# Shaping a minibinder for an ASCH domain-containing protein

The target is an ASCH domain-containing protein, and the sequence used here may represent just one domain of it.

Target sequence: MKALSIRQPWAWLIVRPDLTGEARSAAIAAGVLKDIENRSWPTKFRGRVLVHASKSMTRAEYEDAQDPLWSRGGPTIELPPFDQLQRGGIVGAVTITACIAPADRISKWHVDGAYGFRLVDARPVPFVECKGALQFFDVPPDVAAQLRQMHELGAIA

The site includes a helical patch bearing the acidic E61 and D64, strand residues N38, R39 and Y115, and loops around W41, L69, V111 and L134. A 66-residue minibinder meets this surface with two helices.

Starting binder sequence: QSLEDLEEQLEEIREMFEQMREEMMRRMEEGDDDDDDDEDFEAFEDFFEDLLFEYRKLLREYLAAQ

Predicted structure:
Amino acid sequence: MKALSIRQPWAWLIVRPDLTGEARSAAIAAGVLKDIENRSWPTKFRGRVLVHASKSMTRAEYEDAQDPLWSRGGPTIELPPFDQLQRGGIVGAVTITACIAPADRISKWHVDGAYGFRLVDARPVPFVECKGALQFFDVPPDVAAQLRQMHELGAIA
Amino acid sequence: QSLEDLEEQLEEIREMFEQMREEMMRRMEEGDDDDDDDEDFEAFEDFFEDLLFEYRKLLREYLAAQ
């Protein structure tokens, strides 16, 4: 199973475990979920990847993500409390469908000058503690076994 | 702080992003760029994250000044 480490609170903005049912469907249709992962490197990877929430987060990054800039002048984004954001493990899964060059950026989440990995079908996963790594990495066998068991028991939608 | 100054600062950061992309592409093409996952790559990614943070701050400041 492949994973990608993403810093909080940006991983939460991708996964949005607070949104369920029709509210989630409406939010996806409205472009509320973060749909770009910004990187300095391109990738040919396409497909399902686990979202690993990085262990470190600064208070400045947390506050920056709440800015109305990302809501297009709407209300401040309501993040979970700083100490309640899950870190140092698997928090979700998402599908990478494209690697968008800087010149072709469209999404408000795609930073000028970066490659953007296009994200669709983000799903929350019950937290599994896991060490992160650079770029795409394989999760340890015990983590992979836990995730497969969760899927077979219907704990993962 | 003028809009001209903010625009220049935003352009400087965009140029830094371009330099980072070129360096990353060069490392990926060289035969000695192995996926060591060591201090060099980690430091490069940390700098990229710092640059993203600075760009977002400047963009916010620029939009607020309009």

All structures and binding outcomes described here are computed predictions, and none is an experimental measurement. Each round makes two mutations in the working design, meaning the best binder so far. Residues belong to the binder unless identified as the target's.

## The target's L134 loop and acidic patch

Does the D37G/E42R variant bind less or more avidly than the starting design?

Less avidly, the prediction says. D37 has no lasting contact with the target, while E42 rests against target L134. The variant cannot be placed reliably, so its contacts are unknown. Glycine may destabilize helix 2, but its effect cannot be separated from the charge reversal.

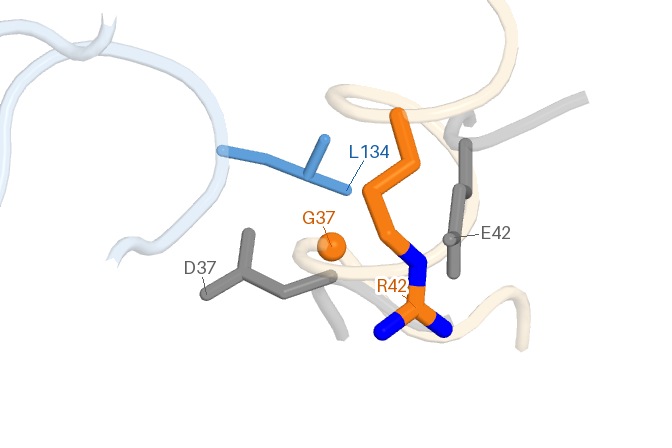
E42R and D37G near target L134, overlaid on the earlier pose, with old side chains gray, new ones orange and target residues blue. In every panel, a dashed line is a polar contact in that particular model; only those that persist from model to model count as bonds in the text.

Should R14L/F41I be a priority when choosing binders to make?

No, predicted binding falls. R14 lies against target D112, and F41 nestles among target W41, L134 and Q135. No dependable arrangement emerges for the variant, which may miss the positive charge, the broad aromatic ring, or both.

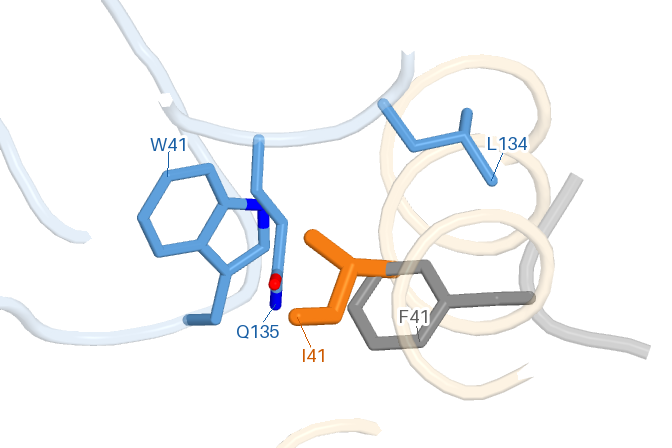
F41I, overlaid on the earlier pose, with target W41, L134 and Q135.

Could D38E/F53R cost the binder some of its grip?

Yes, the modelled grip loosens. D38 only grazes target L134, whereas F53 covers target A60 and E61. Arginine might seem suited to this acidic neighborhood, but the spot may prefer a nonpolar partner. The variant's placement is too uncertain to confirm that.

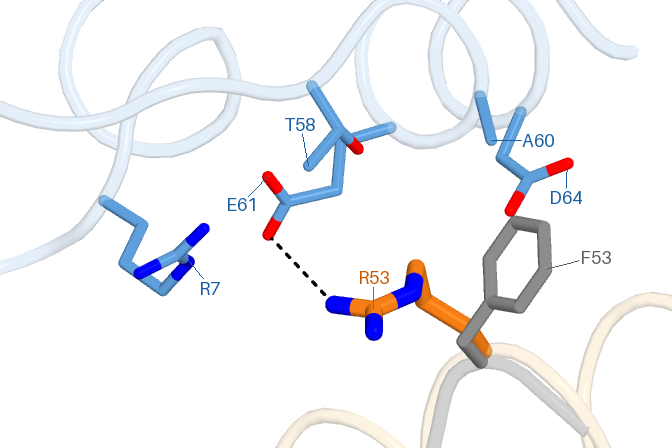
F53R with target R7, T58, A60, E61 and D64.

Is M25A/R60M a gain or a loss for binding?

Seemingly a loss, as computed. M25 touches target P42, and R60 forms salt bridges with target D64 and D67. The new contacts are unresolved, but alanine has less reach and methionine cannot pair with a charge, so either could contribute.

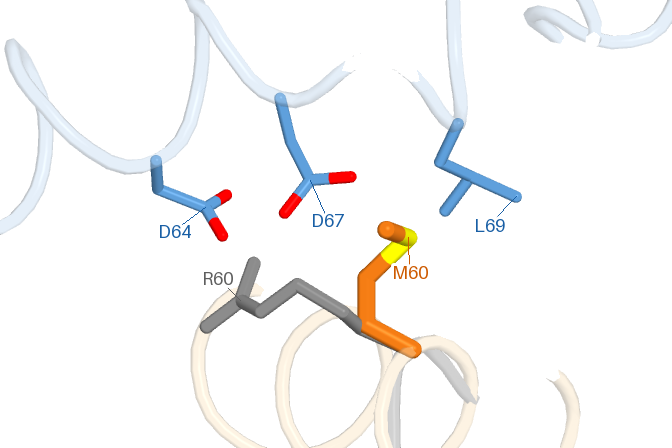
R60M, superimposed on the earlier pose, with target D64, D67 and L69.

Does E49N/L59N push affinity up or down?

Up, by a large predicted margin, and this becomes the working design. E49 touches target R7 but sits close to the like-charged target E61. Neutral N49 keeps the R7 contact and plausibly relieves the repulsion. L59 leans on target L69, whereas N59 has no steady partner.

Elsewhere, R56 gains a salt bridge to target D64, while F53 leaves target E61 and L63 leaves target L69. Neither mutation can claim the gain alone.

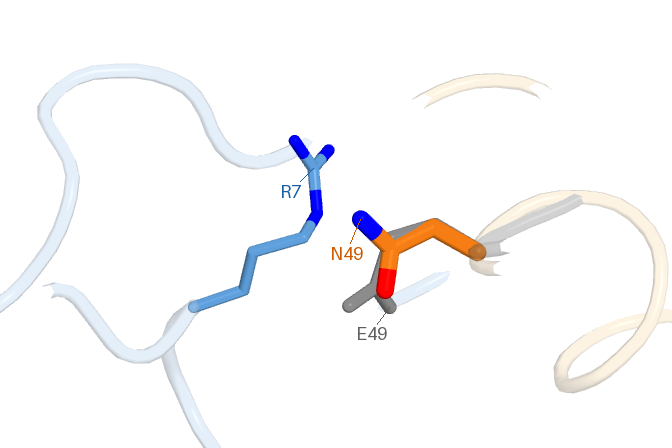
E49N beside target R7.

## Helix 1 and the ends of helix 2

Does F17N/R21I bind less or more avidly than the working design?

Far less avidly, by prediction. F17 contacts target V111 and G113. R21 lies along target P102 and Y115 and hydrogen-bonds to the target's G113 backbone. The variant has no trustworthy placement, but asparagine offers less nonpolar surface, and isoleucine's side chain cannot donate that bond.

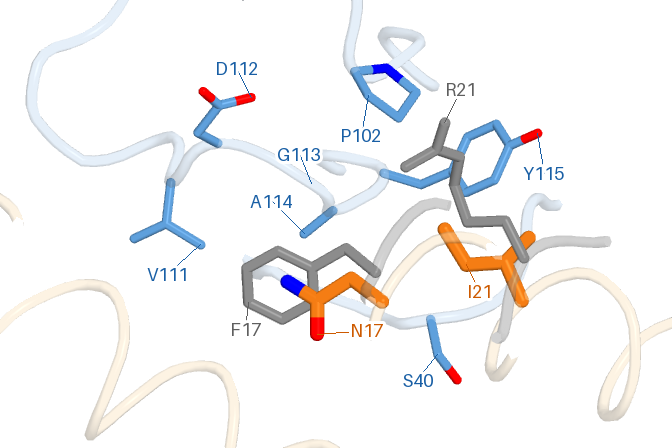
R21I and F17N with target residues including P102, V111, G113 and Y115.

Does D38K/D40A deserve priority among binders to make?

Yes, predicted binding rises, and both mutations join the working design. Where D38 merely brushes target L134, K38 settles against it, perhaps helped by lysine's longer hydrocarbon stem. Neither D40 nor A40 holds a target contact, though alanine could stabilize this very acidic stretch of helix.

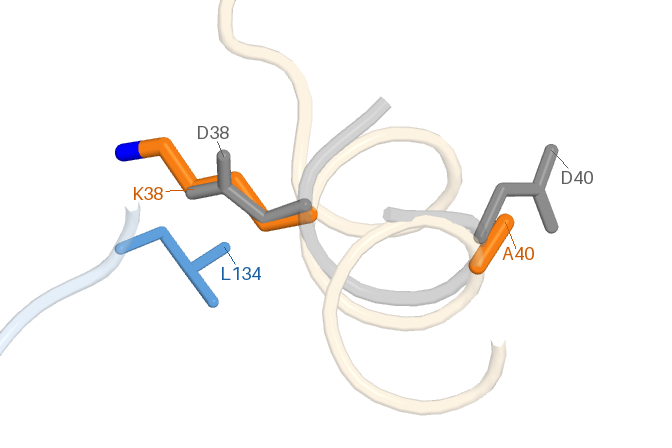
D38K and D40A with target L134.

Could R60L/A64L weaken the binder's grip?

Yes, the computed grip loosens greatly. R60 forms a salt bridge with target D64 and touches target D67, while A64 just reaches target R72. The variant's position is uncertain. Losing the charge at position 60 is a plausible cause, as with R60M, although both rounds include a second mutation.

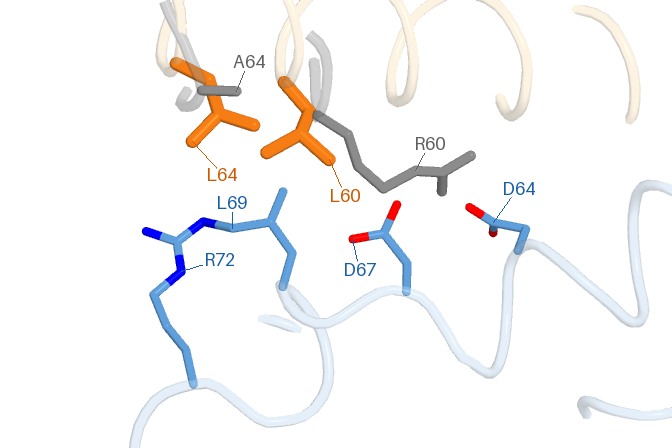
R60L and A64L with target D64, D67, L69 and R72.

Does F17Y/N59I amount to a gain or a loss?

A large loss, according to the prediction. F17 sits against target V111 and G113, and N59 scarcely meets target L69. Tyrosine's hydroxyl may be awkward to bury against the V111 loop, but without a reliable complex, isoleucine cannot be ruled out.

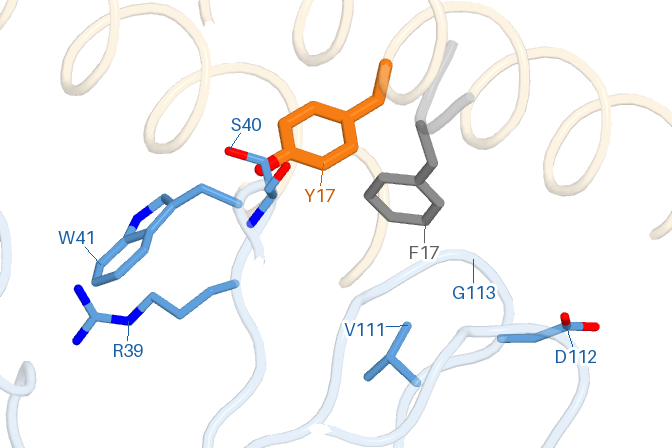
F17Y, overlaid on the earlier pose, with target residues including W41, V111 and G113.

Which way does R14N/R21K move affinity?

Sharply down, as modelled. R14 makes a salt bridge with target D112. R21 contacts target S40, P102 and Y115 and bonds to the target's G113 backbone. The replacements' contacts are undetermined. Asparagine gives up the charge, while lysine keeps its charge but lacks arginine's flat hydrogen-bonding head, and either difference could matter.

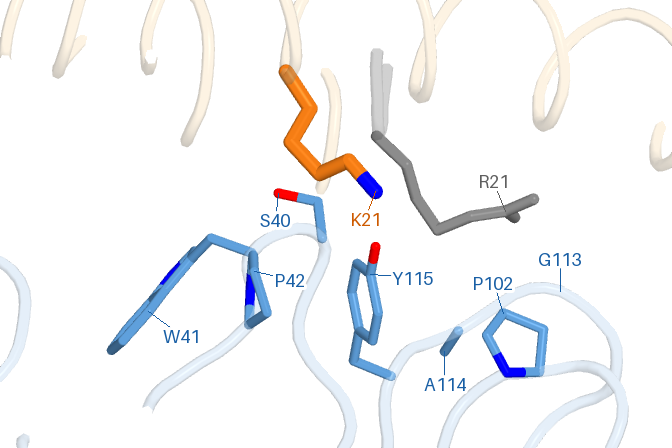
R21K, superimposed on the earlier pose, with target residues including S40, P102, G113 and Y115.

Is M20F/N59H a less or more avid binder than the working design?

Much less avid, in the prediction. F20 rests on target S40, which M20 only skims, and H59 stays as marginal to target L69 as N59 is. L63 even regains its contact with target L69. These contacts do not explain the loss.

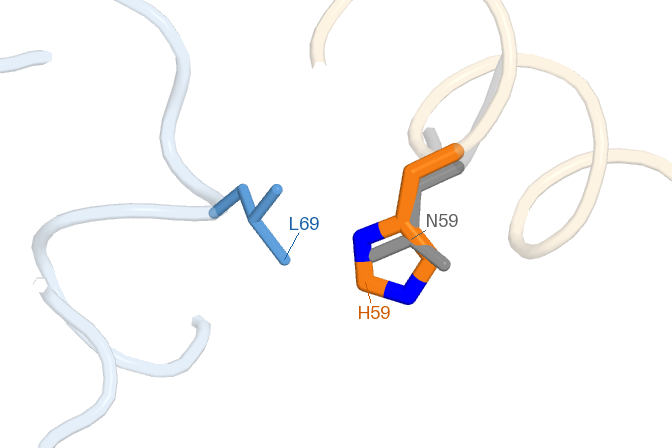
N59H beside target L69.

## The middle of helix 2 and the adjoining face of helix 1

Should L52F/F53H move up the list of binders to make?

No, expected binding falls steeply. L52 fits against target N38 and V111, and F53 against target A60 and D64. No clear binding arrangement emerges. Phenylalanine may crowd position 52, or histidine may be too polar for position 53.

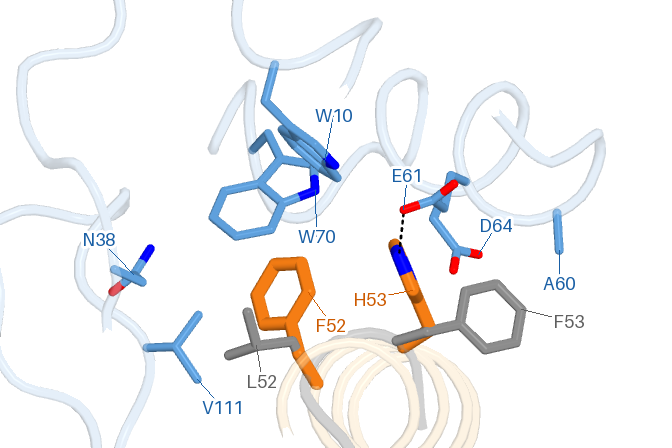
F53H and L52F with target residues including N38, A60, D64 and V111.

Might E45S/F53Y cost the binder some of its hold?

Yes, the predicted hold is far weaker. E45 forms a salt bridge with target R39, which serine cannot reproduce. Tyrosine adds a hydroxyl to the ring that meets target A60 and D64. Either could hurt, and the variant's own contacts remain uncertain.

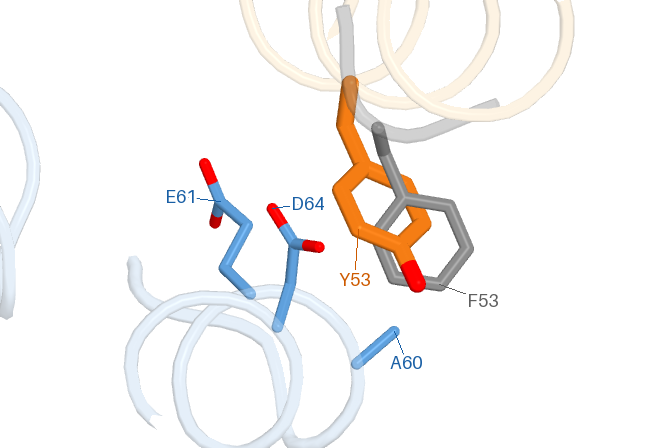
F53Y with target A60, E61 and D64.

Does binding gain or lose from R14H/M28F?

It loses heavily in the model. R14 pairs with target D112, and M28 lies against target W41. The variant cannot be positioned with confidence. Shorter, mostly neutral histidine is probably a poor salt-bridge partner, and a rigid ring may fit less easily than methionine.

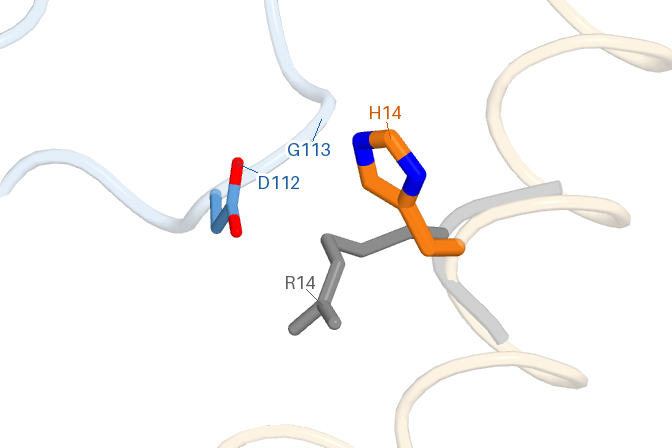
R14H with target D112 and G113.

Does N49F/R56L send affinity up or down?

A long way down, by prediction. N49 touches target R7, while R56 both lies against target W10 and forms a salt bridge with target D64. The new arrangement is unresolved, but leucine cannot supply that bridge, and phenylalanine may be too bulky at position 49.

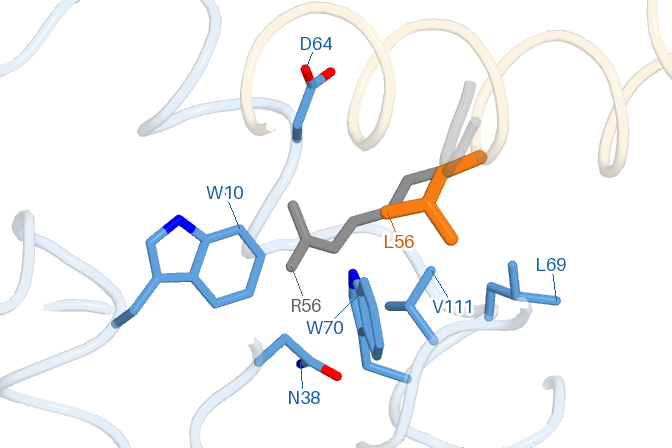
R56L with target residues including W10, D64, W70 and V111.

Will R14Y/F48L bind less or more avidly than the working design?

It is expected to bind far less avidly. R14 supplies the charge opposite target D112, and F48 spans target N38, R39, S40 and A114. Lost charge pairing and reduced coverage are both reasonable suspects, though there is no dependable complex to inspect.

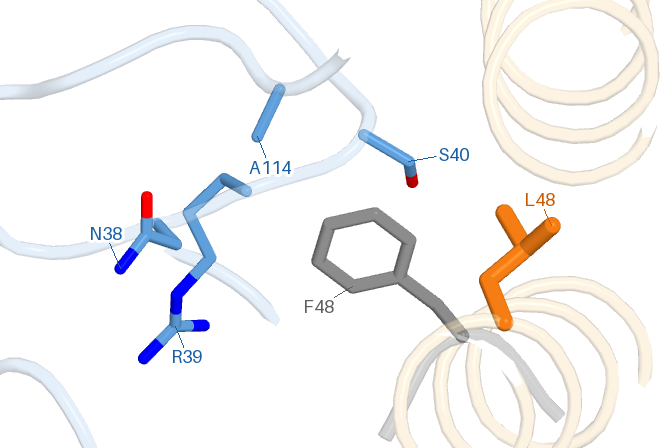
F48L, overlaid on the earlier pose, with target N38, R39, S40 and A114.

Is F17M/F53L worth prioritizing?

Yes, predicted binding rises, and the working design takes both mutations. M17 keeps F17's contact with target G113 but not with target V111. L53 retains target A60 and D64 and adds target E61. Meanwhile, M24 loses touch with target S40, and F48 with target N38. Flexible nonpolar side chains may fit better than the rings, though their separate contributions are unknown.

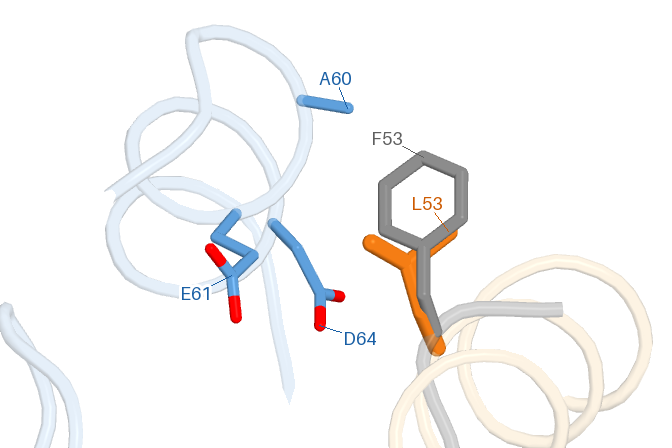
F53L with target A60, E61 and D64.

## The whole interface

The best design overall carries F17M/D38K/D40A/E49N/F53L/L59N. It is predicted to bind far better than the starting design, and its interface is modelled with confidence.

Final binder sequence: QSLEDLEEQLEEIREMMEQMREEMMRRMEEGDDDDDDKEAFEAFEDFFNDLLLEYRKLNREYLAAQ

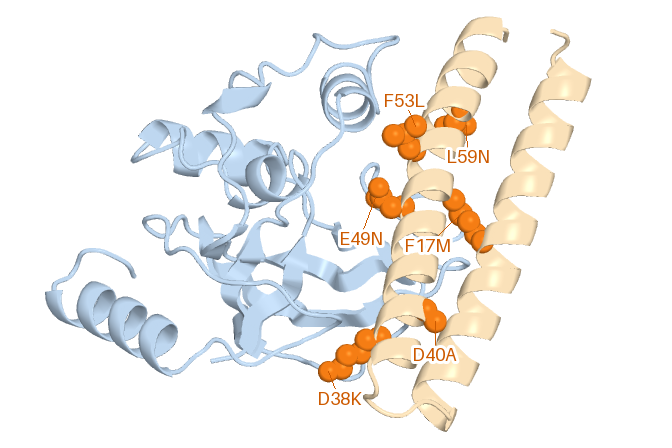
The final complex, with the target pale blue, the binder pale orange and side chains that differ from the start as orange spheres.

The predictions favor a nonpolar binding face supported by matched charges. On helix 2, F41 covers target W41, L134 and Q135, F48 covers target R39, S40 and A114, and L52 meets target N38 and V111. On helix 1, M24, M25 and M28 gather around target W41 and P42. Positions 17 and 53 appear to want nonpolar side chains, with methionine and leucine the best pair tried.

Around that face, the favored design sets R14 against target D112, E45 against target R39, and R56 and R60 against target D64. R21 hydrogen-bonds to the target's G113 backbone, and Y55 to target D112. Neutral N49 hydrogen-bonds to target E61, and K38 reaches target L134.

Because mutations come in pairs, preferences at single positions remain inferences. With that limit, the predictions favor keeping the arginines at 14, 21, 56 and 60 and the rings at 41 and 48, while avoiding polar groups at 17 and 53 and a negative charge beside target E61.